# Mutating a helical minibinder against a Bacillales GNAT family N-acetyltransferase

The starting design was an 85-residue helical minibinder that lay against its target, a GNAT family N-acetyltransferase from Bacillales, mainly through its first and third helices.

Target sequence: MIREILVSDAEEFLNLNKKLDLETKFMLYEENERTTSIEEQAKMIDSILNSYNSTIFVSQQESNLVGYILIHGGKMNRIKHKANLVIGILNKYCNKGIGRQLFQQTEDWAKTHGLKRLELSVMAHNKSAIALYKKMGFKIEGEQKCSLIVDGQIVDEYIMGKLL

Starting design: SDDDDFNFLYFRFNRIFFFLFAGTDEGRERARALLRAVRRRVERAGNEDLEQNFLQMLRYLRRQFADFAGDDDADDLFRRRRRRR

Predicted structure:
Amino acid sequence: MIREILVSDAEEFLNLNKKLDLETKFMLYEENERTTSIEEQAKMIDSILNSYNSTIFVSQQESNLVGYILIHGGKMNRIKHKANLVIGILNKYCNKGIGRQLFQQTEDWAKTHGLKRLELSVMAHNKSAIALYKKMGFKIEGEQKCSLIVDGQIVDEYIMGKLL
Amino acid sequence: SDDDDFNFLYFRFNRIFFFLFAGTDEGRERARALLRAVRRRVERAGNEDLEQNFLQMLRYLRRQFADFAGDDDADDLFRRRRRRR
């Protein structure tokens, strides 16, 4: 089930992100556990939901959250028409259409909330994520060389965008 | 140009948000370092609108991340210029 996040989801959303941290090489490289409290997570969710150009959609399976997409709208007049996306789906639930469902919900919401552009960054070697984003109508608009250092390795990122 | 500086500010603040969203000591360290670099560029530009955008984004980050200790007296950074308008 795809739905907008509630402040009461704070504990499950934190649990989801801790699981996602364990699945990503970038987070395992940091060697640190998330120290965000449930109360801090709830405050973050509340603040995002009170912003007119931002929200979070979650994928819920039974009573567990298994994926999310954050729509983080620009906070200044020059950029309030666009949003940056952050997406996470547990590996076990990849290839079940959840990514497509989250992006479809995001596009519908974005259009009704006056957004003109969606954008995201993705590690250039993450071919499966890039393939999904292309299927959802995103195009590569640029490359940031040496964007991150992960495990002592240079990681390039693509900037991808979609006009609505 | 002003548009280039504003795009720089926007992209760097998205990255800072991501580092803080990770919620780790390393993420917070990376966020503070990047914030310092952004601050230096905004200071060199000397543009009051860019300064106000930087301060607004910094206040936003502090609301989202209560333990963000990268506060180098950011409210004082441009206070003499900020009070003129």
């Amino acid at each position: 089930m795809i739905r907008e996040i509630l402040v009461s989801d704070a504990e499950e959303f934190l649990n989801l992100n801790k699981k996602l941290d364990l699945e990503t090489k970038f987070m395992l490289y940091e060697e640190n556990e998330r120290t965000t409290s449930i109360e801090e997570q709830a405050k973050m969710i509340d603040s995002i939901l009170n912003s007119y150009n931002s929200t979070i959609f979650v994928s819920q399976q039974e009573s567990n959250l298994v994926g999310y997409i954050l729509i983080h709208g620009g906070k200044m007049n020059r950029i309030k028409h666009k949003a940056n996306l952050v997406i996470g789906i547990l590996n076990k639930y990849c290839n079940k259409g959840i990514g497509r469902q989250l992006f479809q919900q995001t596009e519908d919401w974005a259009k009704t909330h006056g957004l003109k552009r969606l954008e995201l960054s993705v590690m250039a070697h993450n071919k499966s994520a890039i393939a999904l984003y292309k299927k959802m109508g995103f195009k590569i608009e640029g490359e940031q060389k040496c964007s991150l250092i992960v495990d002592g390795q240079i990681v390039d990122e693509y900037i991808m965008g979609k006009l609505l | 140009s002003d548009d280039d500086d504003f795009n720089f500010l926007y992209f760097r603040f998205n990255r800072i948000f991501f580092f803080l969203f990770a919620g780790t000591d390393e993420g917070r360290e990376r966020a503070r370092a990047l914030l310092r670099a952004v601050r230096r560029r905004v200071e060199r530009a000397g543009n009051e609108d860019l300064e106000q955008n930087f301060l607004q984004m910094l206040r936003y980050l502090r609301r989202q991340f209560a333990d963000f200790a990268g506060d180098d007296d950011a409210d004082d950074l441009f206070r003499r210029r900020r009070r003129r308008r």

On binder helix 1, Phe17 rested on the target's strand residues Leu70 and His72, Phe21 sat against target Phe13, Met44 and Tyr68, and Arg15 paired with target Glu157. The binder's backbone at the end of that helix hydrogen-bonded to target Arg34 and Thr35, while helix 3 covered target His72, Lys75 and Met76. All structures and binding outcomes described here were computed, and none was measured.

## 1. p.Phe13Tyr/p.Glu26Ala

Binder Phe13, in helix 1, had no consistent target contact, and Glu26, in helix 2, only grazed target Tyr29, Glu30 and Asn32. In the prediction, the pair appeared to help binding, and the variant became the parent sequence.

Tyr13 hydrogen-bonded to target His72 and lay against His72, Met76 and Ile79. Ala26 grazed target Glu31, and binder Arg30 gained a salt bridge to target Glu30. The added hydroxyl probably anchored the ring, although removing an acid beside an acidic loop may also have helped.

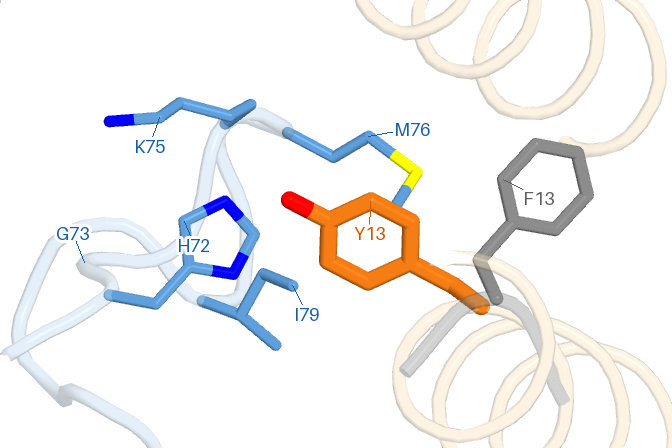
Binder p.Phe13Tyr beside target His72, Met76 and Ile79, with the old side chain gray, the new one orange and target residues blue. The close-ups each come from a single predicted structure, whose polar contacts are dashed; the description keeps to bonds found in a majority of the models.

## 2. p.Leu9Met/p.Tyr13Lys

Binder Leu9, in helix 1, leaned on target Met76, next to the contacts of Tyr13 with target His72, Met76 and Ile79. For predicted binding, these mutations were very harmful, and they were discarded.

The variant could not be placed reliably on the target. Lysine plausibly failed to replace the ring's packing while bringing positive charge near target Lys75, but its effect was not separated from that of Met9.

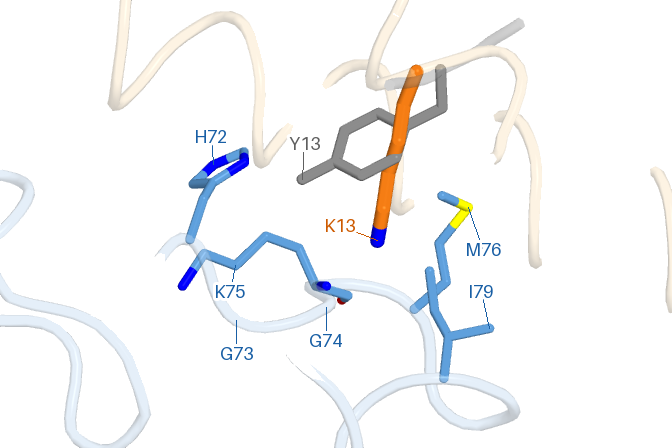
Binder p.Tyr13Lys, superimposed on the earlier pose, near target His72, Lys75, Met76 and Ile79.

## 3. p.Phe17Leu/p.Phe19Leu

In helix 1, binder Phe17 covered target Leu70 and His72, and Phe19 touched target Leu28. The modelled interaction lost much of its strength against the parent sequence, which was retained.

No dependable binding mode emerged. Leucine is hydrophobic but shorter than phenylalanine and lacks its flat face, so shape probably mattered at one or both positions.

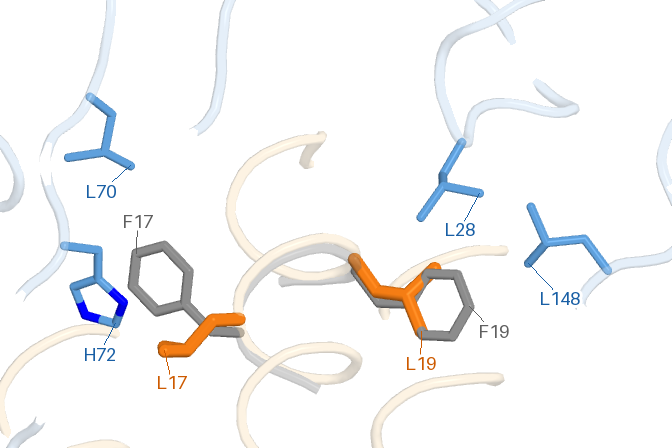
Binder p.Phe17Leu/p.Phe19Leu, overlaid on the earlier pose, with target Leu28, Leu70, His72 and Leu148.

## 4. p.Phe6Asp/p.Arg15Val

Binder Phe6, early in helix 1, lay against target Arg78. Arg15 hydrogen-bonded to target Ser147, touched Leu148 and formed a salt bridge with Glu157. The result was far poorer predicted binding, and neither mutation was kept.

The position of the binder became uncertain. Losing the ring at position 6, the charged anchor at position 15, or both could have accounted for this.

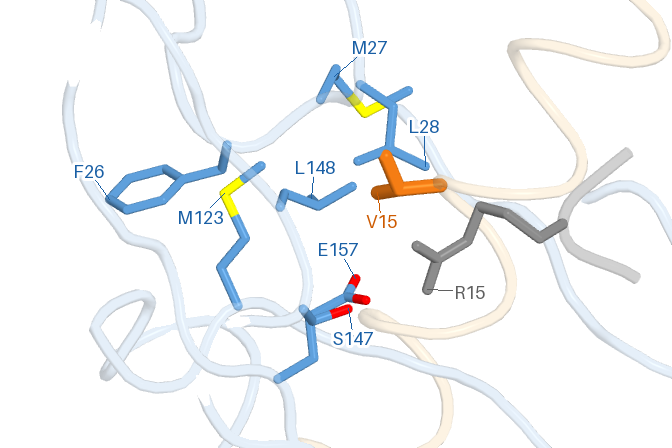
Binder p.Arg15Val, placed on the earlier pose, near target Ser147, Leu148 and Glu157.

## 5. p.Phe17Ile

This round changed only binder Phe17, whose ring spanned target Leu70 and His72. The mutation appeared to hurt computed binding severely and was rejected.

Ile17 still touched target His72 but no longer reached Leu70. Binder Tyr13 also lost its hydrogen bond and packing with target His72, and binder Asn53 parted from target Met76. A short, branched side chain thus seemed unable to cover this strand surface or support the neighboring contacts.

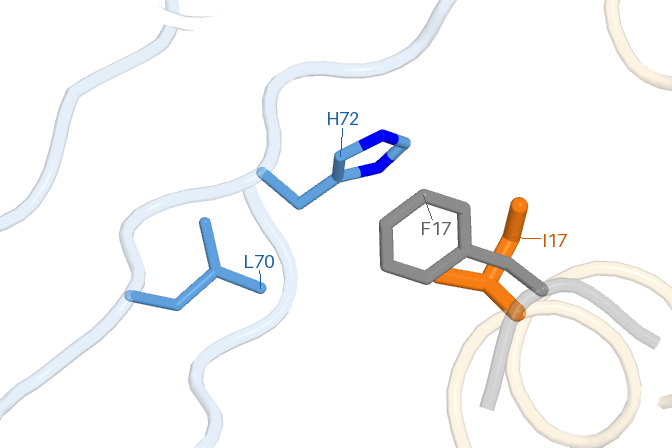
Binder p.Phe17Ile with target Leu70 and His72.

## 6. p.Phe17Trp/p.Gln64Leu

Binder Phe17, over target Leu70 and His72, was replaced along with Gln64 of helix 3, which hydrogen-bonded to target Ser47 and the Met44 backbone. For predicted binding, the pair was essentially inconsequential, and the parent sequence stood.

Trp17 kept the packing on target Leu70 and His72, reached Val86 and hydrogen-bonded to His72. Leu64 rested on target Met44. However, binder Asn14 left target Asn84, and binder Arg30 lost its salt bridge. A larger aromatic ring seemed tolerable at position 17, although opposing effects of the mutations could have cancelled.

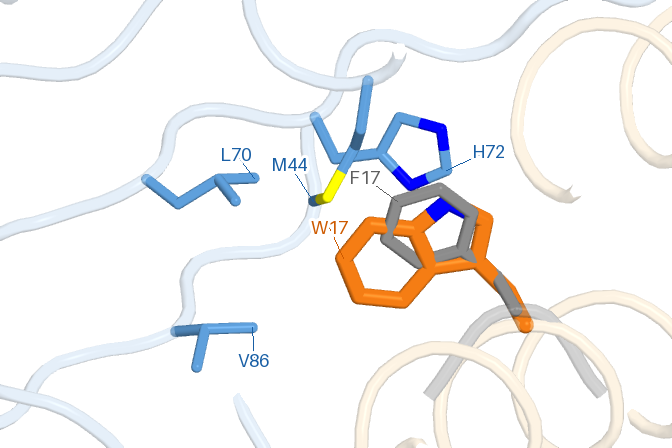
Binder p.Phe17Trp among target Met44, Leu70, His72 and Val86.

## 7. p.Thr24Tyr

Binder Thr24, in the loop after helix 1, sat against target Arg34. The variant's interaction was predicted to be weaker than that of the parent sequence, and it was set aside.

Tyr24 hydrogen-bonded to target Asp21 and spread across Tyr29, Asn32, Glu33 and Arg34. Meanwhile, binder Tyr13 lost its hydrogen bond to target His72, and binder Arg30 its salt bridge to target Glu30. Accommodating the bulky ring may have shifted the binder, adding local contacts at the expense of others.

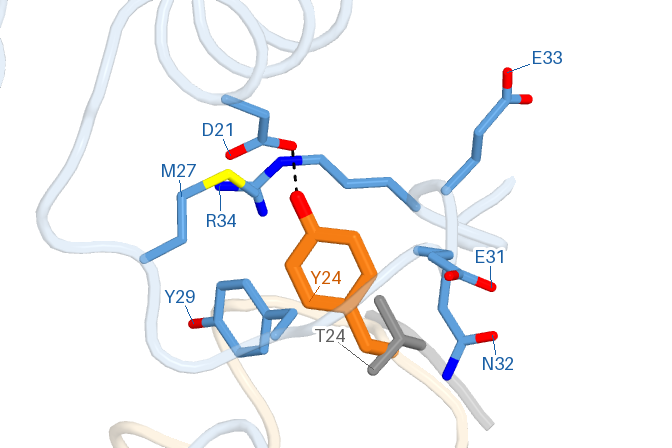
Binder p.Thr24Tyr beside target Asp21, Tyr29, Asn32, Glu33 and Arg34.

## 8. p.Gln56Thr

Binder Gln56, in helix 3, made only glancing contact with target Lys75, Met76 and Asn77. The outcome was much poorer predicted binding, so glutamine stayed.

No trustworthy placement was found, and the light original contacts did not explain so large an effect. One possibility is that threonine, whose β-branching suits helices poorly, disturbed helix 3.

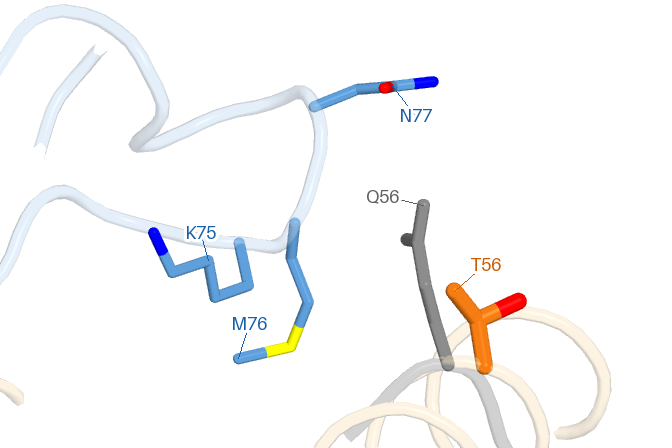
Binder p.Gln56Thr, superimposed on the earlier pose, near target Lys75, Met76 and Asn77.

## 9. p.Asp2Glu/p.Asp49Glu

Neither binder Asp2, in helix 1, nor Asp49, in helix 3, held a lasting contact with the target. Lengthening both appeared to help modelled binding, and the variant became the new parent sequence.

Glu2 remained without a steady partner, whereas Glu49 formed a salt bridge with target Arg78. The extra methylene probably brought the carboxylate within reach. Glutamate also favors helices more than aspartate does, so either position may have contributed.

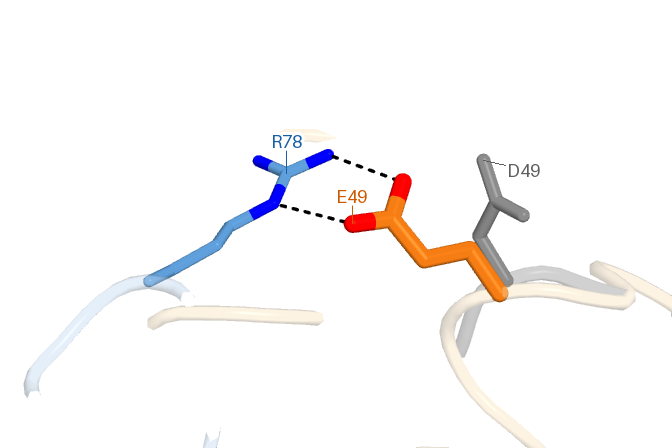
Binder p.Asp49Glu with target Arg78.

## 10. p.Phe18Leu

Binder Phe18, in helix 1, rested on target Met27. For computed binding, the mutation made little difference, and it was not adopted.

Leu18 touched target Val86 instead. One hydrophobic contact apparently substituted for another, suggesting that position 18 depended less on a ring than position 17 did.

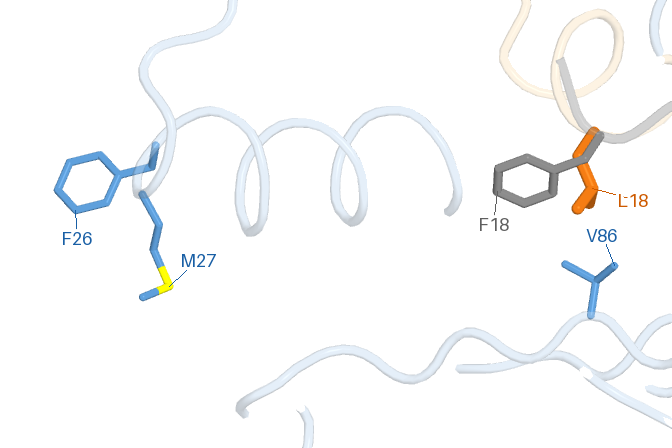
Binder p.Phe18Leu near target Phe26, Met27 and Val86.

## 11. p.Tyr10Val/p.Arg15Asp

Binder Tyr10, in helix 1, covered target Met76, Arg78 and Ile79, while Arg15 engaged target Ser147 and Glu157. The predicted interaction lost strength, and the parent sequence was kept.

Val10 reached only target Ile79, and Asp15 merely brushed target Gln144. Binder Tyr13, Glu49 and Met57 lost contact with target Ile79, Arg78 and Met76, respectively. A new salt bridge from binder Asp3 to target Arg78 and packing of binder Phe6 on target Ile79 did not compensate. Reduced cover of this loop and charge reversal near target Glu157 were both plausible causes.

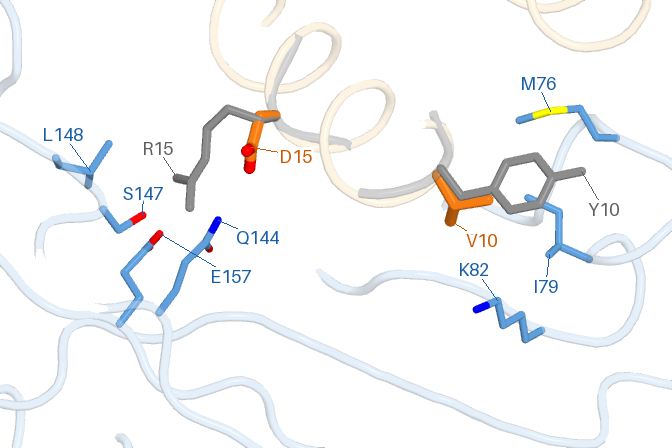
Binder p.Tyr10Val/p.Arg15Asp with target Met76, Ile79, Gln144, Ser147 and Glu157.

## 12. p.Gln64Val

Binder Gln64, at the end of helix 3, hydrogen-bonded to target Ser47. The net effect was improved predicted binding, and the mutation entered the parent sequence.

Val64 nestled against Met44 and Ser47 on a target helix. Binder Gln56 gained packing on target Met76, while binder Leu9 lost it. Compact nonpolar packing probably suited this patch better than a flexible polar side chain did. Leucine had also reached target Met44 in round 6 without a predicted gain, but there it was accompanied by Trp17.

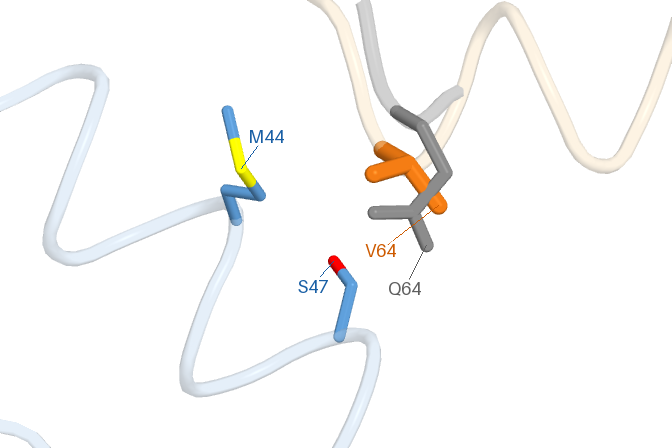
Binder p.Gln64Val against target Met44 and Ser47.

## 13. p.Phe11His/p.Ala22Met

In helix 1, binder Phe11 skimmed target Ile159, and the Ala22 backbone hydrogen-bonded to target Arg34. The pair appeared neutral for predicted binding and was not carried forward.

His11 hydrogen-bonded to target Gln144, and Met22 touched target Leu28 while keeping the backbone bond. These additions may only have repaid the cost of shedding water and ordering a flexible side chain.

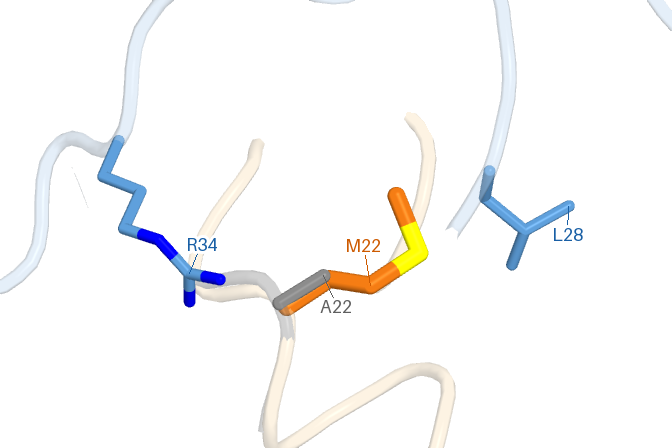
Binder p.Ala22Met beside target Leu28 and Arg34.

## 14. p.Arg63Ser

Binder Arg63, in helix 3, hydrogen-bonded through its backbone to target Ser47. For modelled binding, the mutation was of little consequence, and the parent sequence was unchanged.

Ser63 made the same bond, and binder Ala66 came against target Lys43. Because the bond used the main chain, the side chain probably mattered little.

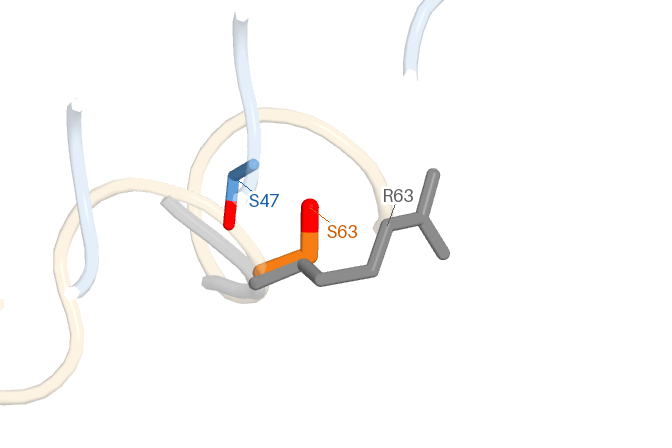
Binder p.Arg63Ser with target Ser47.

## 15. p.Ala22Met/p.Asp25Arg

Binder Ala22 held its backbone bond to target Arg34, and Asp25, in helix 2, lay near the similarly charged target Glu31. The variant was predicted to keep roughly the binding strength of the parent sequence and did not replace it.

Met22 preserved the backbone bond, and Arg25 grazed target Glu33. Binder Asn14 gained a hydrogen bond to target Glu119, and binder Phe19 and Phe21 reached target Leu148 and Leu70, respectively. Loss of the binder Arg30 salt bridge may have offset these contacts and any relief from repulsion.

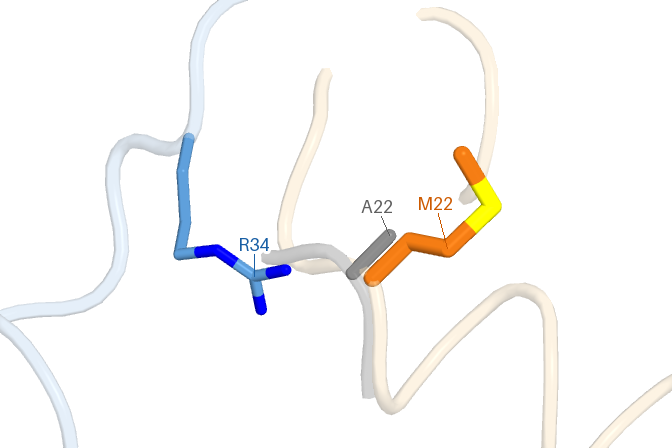
Binder p.Ala22Met with target Arg34.

## 16. p.Phe18Leu/p.Asp25Arg

In this parent sequence, binder Phe18 had no persistent target contact, and Asp25 remained close to target Glu31. Overall, predicted binding was essentially unaffected, and neither mutation was retained.

Leu18 touched target Leu28 and Val86, while Arg25 found no stable partner. Together with rounds 10 and 15, this suggested that neither position contributed much.

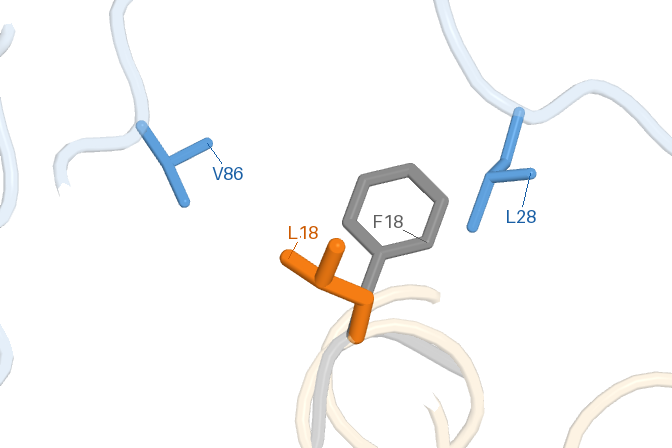
Binder p.Phe18Leu near target Leu28 and Val86.

## The final design and what the predictions favored

The best design, from round 12, carried p.Asp2Glu/p.Phe13Tyr/p.Glu26Ala/p.Asp49Glu/p.Gln64Val. It was predicted to bind far better than the starting design, with a confidently modelled interface.

Final design: SEDDDFNFLYFRYNRIFFFLFAGTDAGRERARALLRAVRRRVERAGNEELEQNFLQMLRYLRRVFADFAGDDDADDLFRRRRRRR

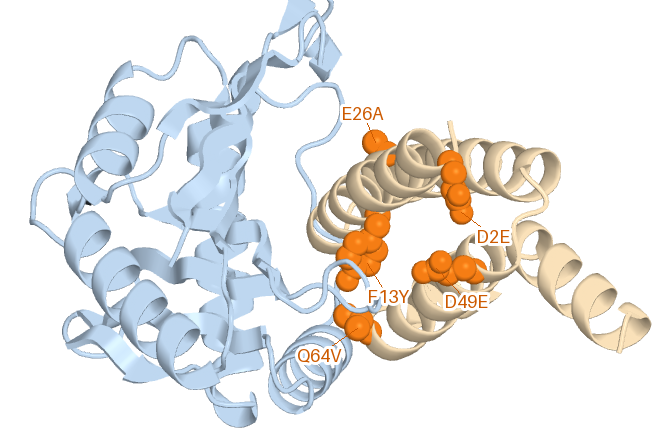
The whole final complex, with the target pale blue, the binder pale orange and side chains that differ from the start as orange spheres.

The predictions favored aromatic cover over target Leu70, His72 and the loop from Met76 to Ile79. The clearest case was binder position 17, which needed a ring. Paired mutations also supported Tyr13, with its hydrogen bond to target His72, and less directly Phe6, Tyr10 and an Arg15 facing target Glu157. On helix 3, the favored binder residues were Glu49, long enough to reach target Arg78, glutamine at position 56, and a compact hydrophobic Val64 against target Met44. Binder Phe21, Gly23 and Tyr60 made contacts in both the starting and final designs but were never mutated.

The predictions disfavored aliphatic residues at binder position 17, threonine at 56 and a bulky tyrosine at 24, as well as the paired mutations that removed the rings at 6, 10 or 13 or the positive charge at 15. The mutations tried at positions 11, 18, 22, 25 and 63 were tolerated without predicted benefit, so added contacts alone were a poor guide to expected binding.